The target is the sulfurtransferase TusA from Pseudomonadota.

Target sequence: MTPTLELDLTGLKCPLPILRAKKALATLETGQILSVRATDPGAPDDFAAFCRQTGHRLLASGTDNGVFVLVIQHK

Starting nanobody sequence: DVQLVESGGGLVQPGGSLRLSCAASGRTDGIEAMGWFRQAPGKEREFIGAIDWDDGLTQYALSEKGRFTISRDNSKNTLYLQMNSLRPEDTAVYYCAAYVDDEDDPLILETYWGQGTLVTVSS

Predicted complex (target, then binder):
């Protein structure tokens, strides 16, 4: 799956990862994909909650060599 | 440039409550979100929670156990923190932060900090 936009949020702490991802999603259309890299320990839970609250779909939540990778589809 | 002024701190007994305020002034139309942090003596600054200035979406630190509530009044550009059931370990300087759009990169937010307000919970 090739994301429409990739965003490197490594090194950022709450609330910045969510705030930056929200801004990036605002540049996308329905069905387009944002891939996020993050290192904040709370990121998986925060992004899951964010998607539940906004209606965006969390397609994947995993790790790549110690870095969280979140794949989000715009609603 | 955004200026932030926290108020409402003070001495309170365990089990008590306080409401902190943070008034934003200056170039406030670029504010995307505001949040609360705290720093206890000898500890690193700790995230409490934040609120999106447009849609009111809130985010609380995972360690936060429901004793604190963040709210806002957009007409006054003021952020609030309601703290209940206070404990001695809540003693800290409480800081307000504002996250403002960067003019050059639409995906970057500049962070502005207030000077802090001291909350002391006596045991």

Every structure and binding outcome described here is computed rather than measured.

What happens when Leu57Ile changes the shape of a side chain in the binder's CDR2?

Result: The mutation is predicted to be harmless. Leu57 (numbered sequentially along the chain) lies against target Phe50 and Gln53, while isoleucine reaches only Gln53. The lost contact appears to cost little here, and the starting sequence remains the working design.

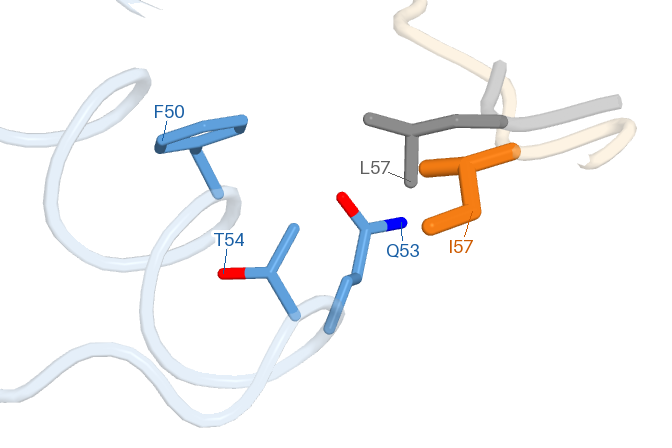
Leu57Ile beside target Phe50, Gln53 and Thr54, with the old side chain gray, the new one orange and target residues blue. Dashes in these pictures mark polar contacts in a single prediction; the description keeps to bonds found in a majority of the models.

What about Thr58Val, at the next CDR2 position?

Result: Predicted binding is about the same. Threonine and valine both only graze target Gln53, though binder Leu57 loses contact with target Phe50. The threonine hydroxyl seems dispensable in this setting, but the mutation is not kept.

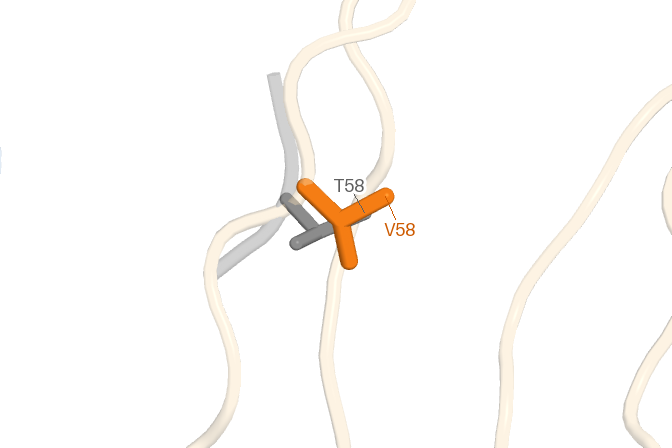
Thr58Val, with no target residue close enough to be drawn.

How does a design fare with Leu57Asn in CDR2 plus Pro106Tyr and Ile108Glu in CDR3?

Result: Predicted binding is weaker. In the working design, Leu57 meets target Phe50 and Gln53, the Pro106 backbone hydrogen-bonds to target Lys23, and Ile108 brushes target Arg20. The variant cannot be placed reliably on TusA, so its contacts are unknown and no single mutation can be blamed.

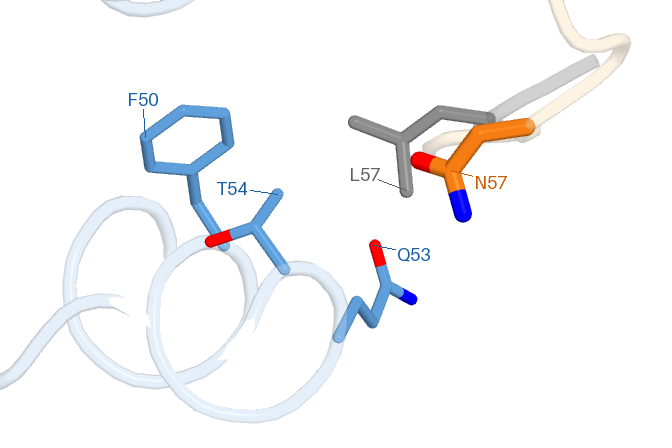
Leu57Asn, laid onto the earlier design's pose, with target Phe50, Gln53 and Thr54.

What does Thr111Glu do in CDR3?

Result: Predicted affinity rises sharply, and this becomes the working design. Threonine has no consistent target contact and glutamate only skims target Leu16, so the local contacts do not explain the gain. Over in CDR2, however, Leu57 now also meets target Lys22, and the Thr58 backbone hydrogen-bonds to target Gln53. The benefit may be indirect, through how the nanobody sits.

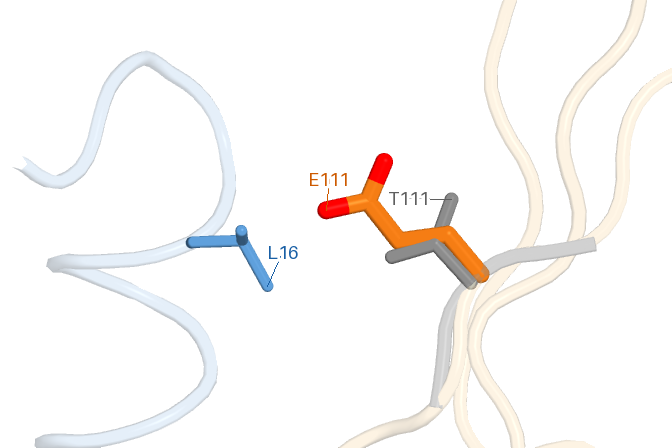
Thr111Glu with target Leu16.

What follows from combining Gln59Asn in CDR2 with Tyr99Leu and Leu107Glu in CDR3?

Result: The combination is predicted to be very harmful. Beforehand, Gln59 rests on target Pro15 and Ile18, and Tyr99 covers target Pro15, Leu16 and Leu19. Leu107 contacts target Lys23 and Ala24, with a backbone hydrogen bond to Arg20. No dependable arrangement emerges for the variant. Shortening two side chains and charging a third plausibly strips away nonpolar contact, but their effects cannot be separated.

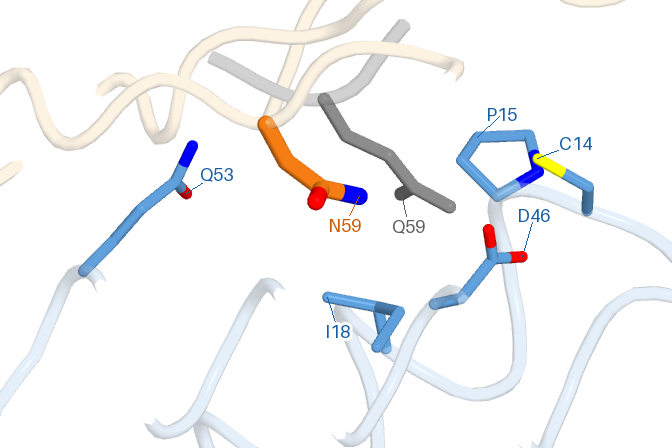
Gln59Asn with target Cys14, Pro15, Ile18, Asp46 and Gln53.

How does the binder respond to Leu57Val in CDR2?

Result: Predicted affinity falls. Leu57 now spans target Lys22, Phe50, Gln53 and Thr54, whereas valine retains only Gln53. Binder Leu107 also loses target Ala24. Valine, one carbon smaller, probably lacks the reach to fill this site.

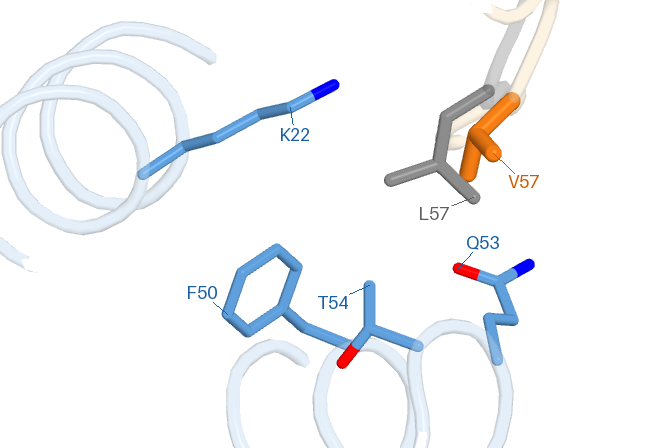
Leu57Val with target Lys22, Phe50, Gln53 and Thr54.

What if Leu57Gln and Thr58Ala in CDR2 accompany Pro106Gln in CDR3?

Result: Predicted binding is much weaker. Neither new CDR2 residue keeps a stable hold on the target, so both the leucine's packing and the backbone hydrogen bond to target Gln53 disappear. Gln106 preserves proline's backbone bond to target Lys23. This points toward CDR2 as the cause, although the design isolates none of the mutations.

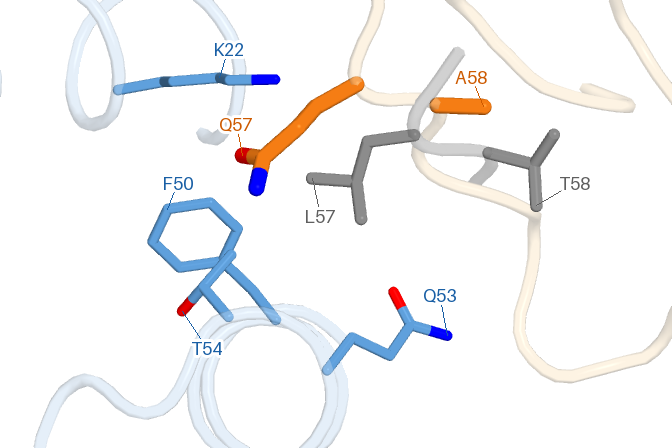
Leu57Gln and Thr58Ala with target Lys22, Phe50, Gln53 and Thr54.

What is the effect of Thr58Asn alone?

Result: It is predicted to be harmful. The backbone hydrogen bond from binder position 58 to target Gln53 gives way to a glancing contact, and neighbouring Leu57 loses target Lys22 and Phe50. Threonine may help hold this stretch of CDR2 in a suitable shape.

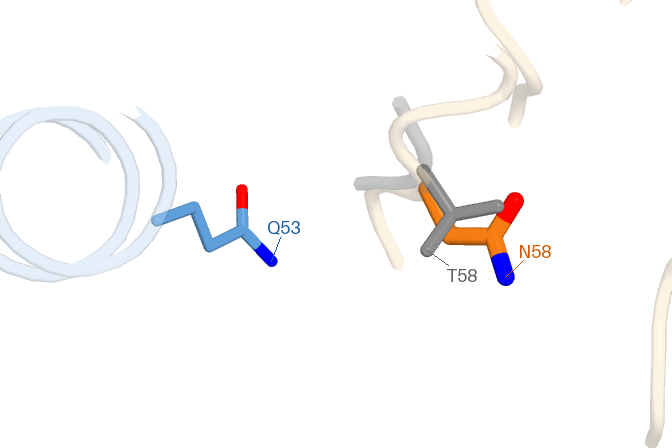
Thr58Asn with target Gln53.

And Thr58Asp, which puts a negative charge there?

Result: Predicted binding is weaker. Aspartate keeps the backbone hydrogen bond to target Gln53 and adds another hydrogen bond to that residue, so the contacts do not account for the loss. One possibility is that the position prefers a beta-branched side chain, which threonine and valine have but asparagine and aspartate lack.

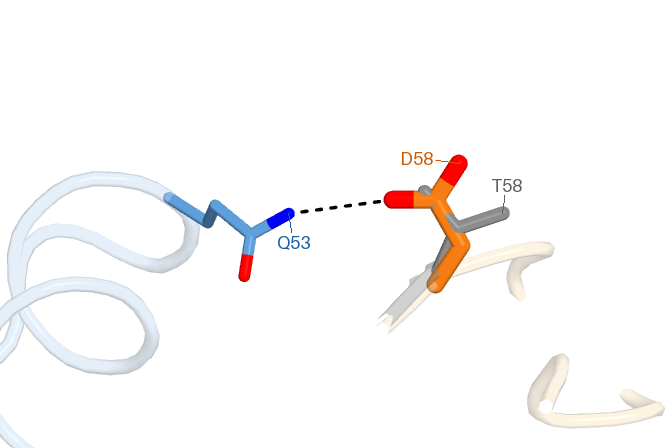
Thr58Asp with target Gln53.

What comes of Ala50Gly in CDR2?

Result: Predicted affinity falls steeply. Alanine's methyl group sits against target Pro15, while glycine makes no lasting contact, and binder Leu57 also loses target Lys22 and Phe50. Removing the methyl may both leave a gap and loosen the backbone.

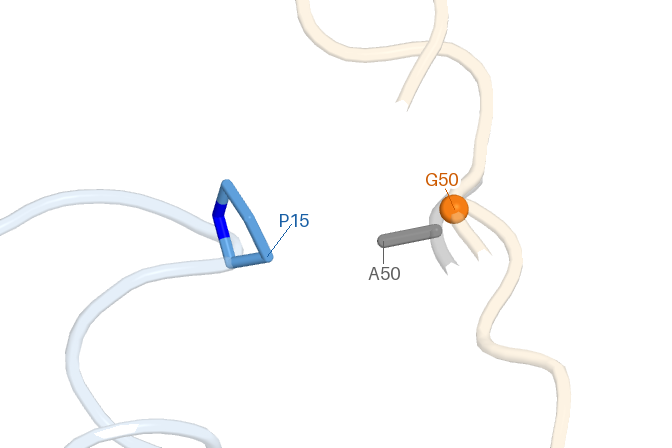
Ala50Gly with target Pro15.

How do Ala33Val in CDR1 and Leu57Asp and Gln59Ser in CDR2 behave together?

Result: They are predicted to be very harmful. Ala33 ordinarily touches target Leu19, Leu57 the patch around target Phe50, and Gln59 target Pro15 and Ile18. The modelled variant has no trustworthy placement. Crowding at position 33 or lost packing at 57 and 59 could each contribute.

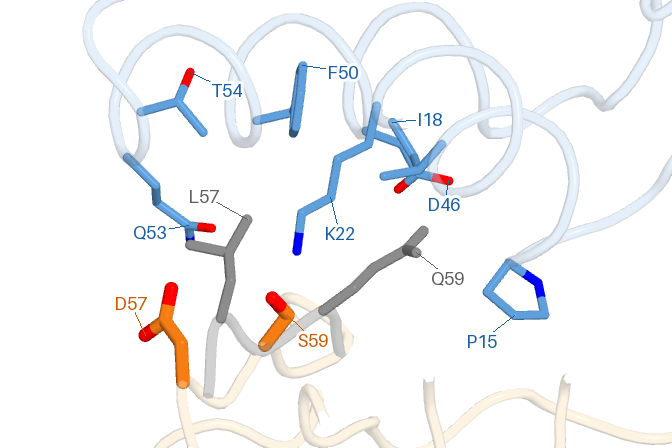
Leu57Asp and Gln59Ser with target residues including Pro15, Ile18, Phe50 and Gln53.

What does Glu32Tyr do in CDR1?

Result: Predicted binding is stronger, and Tyr32 joins Glu111 in the working design. Glutamate forms a salt bridge with target Lys23. Tyrosine instead lies against target Leu19 and Lys23 and hydrogen-bonds to the Lys23 backbone. A ring with a polar tip seems to suit this spot, since much of a lysine side chain is nonpolar.

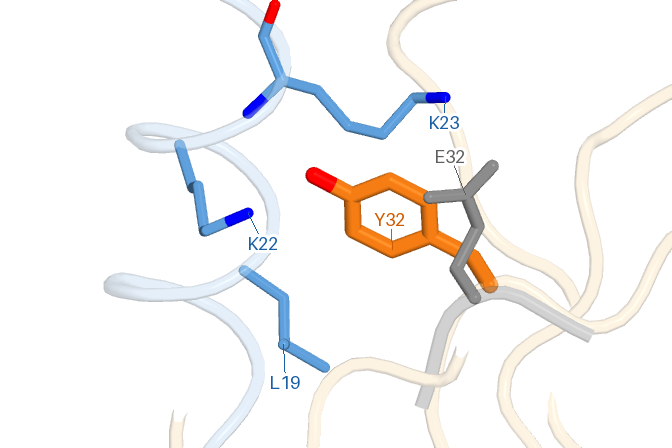
Glu32Tyr with target Leu19, Lys22 and Lys23.

What happens when Glu111Asp shortens the acidic side chain in CDR3?

Result: Predicted affinity is essentially unchanged, and Glu111 stays. Aspartate gives up the faint contact with target Leu16, while binder Asp52 gains packing against target Lys22. This suggests that touching Leu16 is not what makes Glu111 useful.

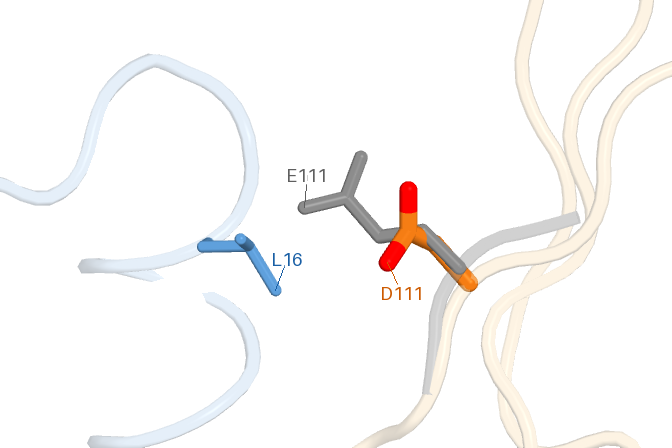
Glu111Asp with target Leu16.

What about Tyr32Phe in CDR1 together with Leu107Asn and Leu109Trp in CDR3?

Result: The set is predicted to be harmless overall, and it is not kept. Phe32 retains target Leu19 but loses the packing and hydrogen bond at Lys23. Asn107 only grazes target Arg20, giving up leucine's backbone bond there and its Ala24 contact. Trp109 keeps target Arg20 and trades Leu19 and Lys23 for Leu12 and Leu16.

Elsewhere in the binder, Asp101 gains a salt bridge to target Arg20, the Pro106 backbone bond moves from target Lys23 to Arg20, and Tyr99 loses target Leu19. Gains and losses may roughly cancel.

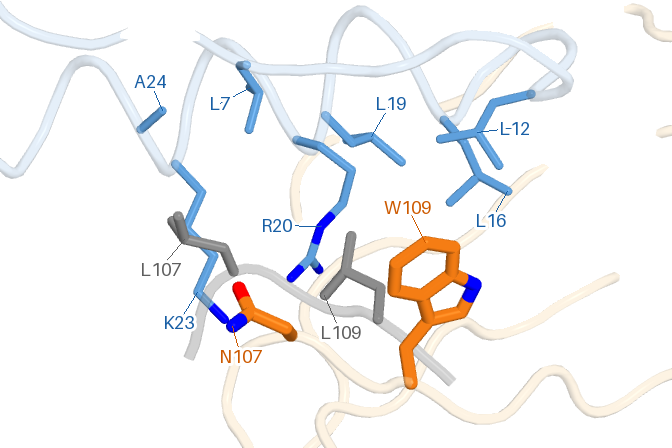
Leu109Trp and Leu107Asn with target residues including Leu12, Leu16, Arg20 and Lys23.

How does a design fare with Asp52Asn and Gln59Lys in CDR2 plus Ile108Asp in CDR3?

Result: The combination is predicted to be helpful, and all three mutations enter the working design. Where Gln59 touches target Pro15 and Ile18, lysine runs along Cys14, Ile18 and Asp46 and forms a salt bridge with Asp46. Asp108 turns a marginal contact with target Arg20 into a salt bridge. Asn52 gives up a salt bridge to target Lys22 but still rests against it. The new charge pairs plausibly drive the gain, though no mutation is tested alone.

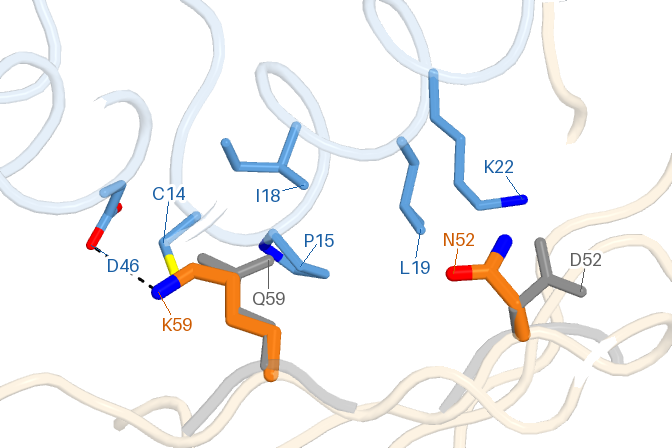
Gln59Lys and Asp52Asn with target residues including Cys14, Ile18, Lys22 and Asp46.

What follows from Asn52Asp and Lys59Tyr in CDR2 with Leu109Asp in CDR3?

Result: Predicted affinity falls sharply. Asp52 restores the salt bridge to target Lys22, but Tyr59 loses the one to target Asp46 and contacts Ile18 and Phe50. Asp109 pairs with target Arg20 and Lys23, giving up leucine's packing against Leu19 and Lys23. Binder Tyr32 also loses its hydrogen bond, while Leu57 and Leu107 lose target Lys22 and Ala24, respectively. The added salt bridges apparently cannot repay these combined losses.

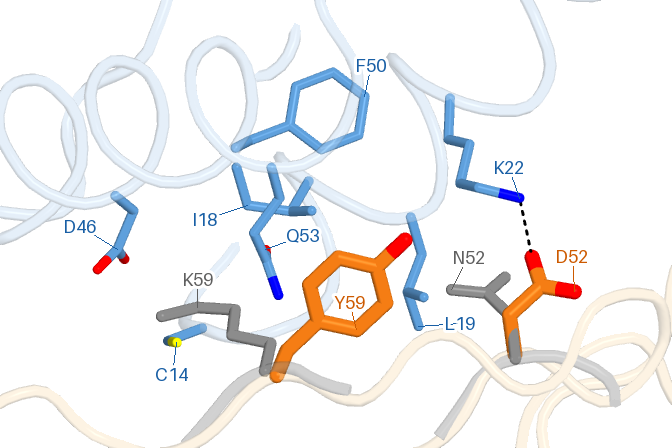
Lys59Tyr and Asn52Asp with target residues including Ile18, Lys22, Asp46 and Phe50.

The best design overall carries Glu32Tyr, Asp52Asn, Gln59Lys, Ile108Asp and Thr111Glu. Its predicted binding is much stronger than the starting nanobody's, and its interface is modelled with confidence.

Final sequence: DVQLVESGGGLVQPGGSLRLSCAASGRTDGIYAMGWFRQAPGKEREFIGAINWDDGLTKYALSEKGRFTISRDNSKNTLYLQMNSLRPEDTAVYYCAAYVDDEDDPLDLEEYWGQGTLVTVSS

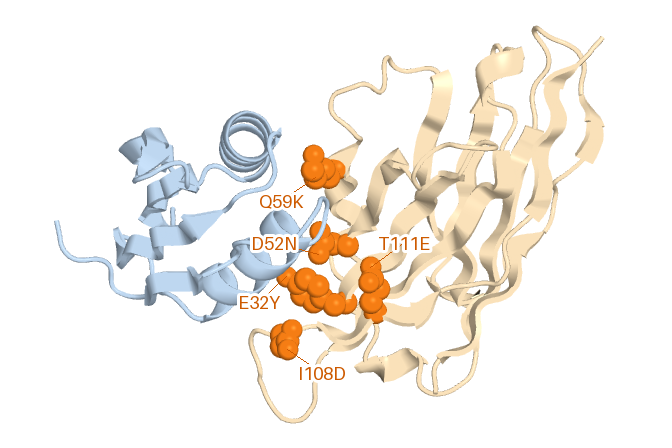
The final complex, with the target pale blue, the binder pale orange and side chains that differ from the start as orange spheres.

What does TusA want from a binder?

The predictions favor nonpolar cover over target Cys14, Pro15, Leu16 and Leu19, supplied by binder Tyr32, Phe47 and Tyr99, the small Ala33 and Ala50, and Leu109. They also favor leucine at binder position 57, reaching target Lys22, Phe50 and Gln53, with threonine beside it at 58.

Around that core, they favor complementary charges: binder Lys59 against target Asp46, and binder Asp55, Asp101 and Asp108 against target Lys22, Lys23 and Arg20, respectively. The backbones of binder residues 58, 106 and 107 add hydrogen bonds. Either acidic residue serves at binder position 111, despite little direct contact.

In the binder, the predictions argue against glycine at 50, valine at 57, and asparagine or aspartate at 58. Polar residues at 57 and acidic ones at 107 or 109 also look unfavorable, though they appear only alongside other mutations. An extra hydrogen bond or salt bridge does not ensure stronger predicted binding, especially when nonpolar packing is lost in exchange.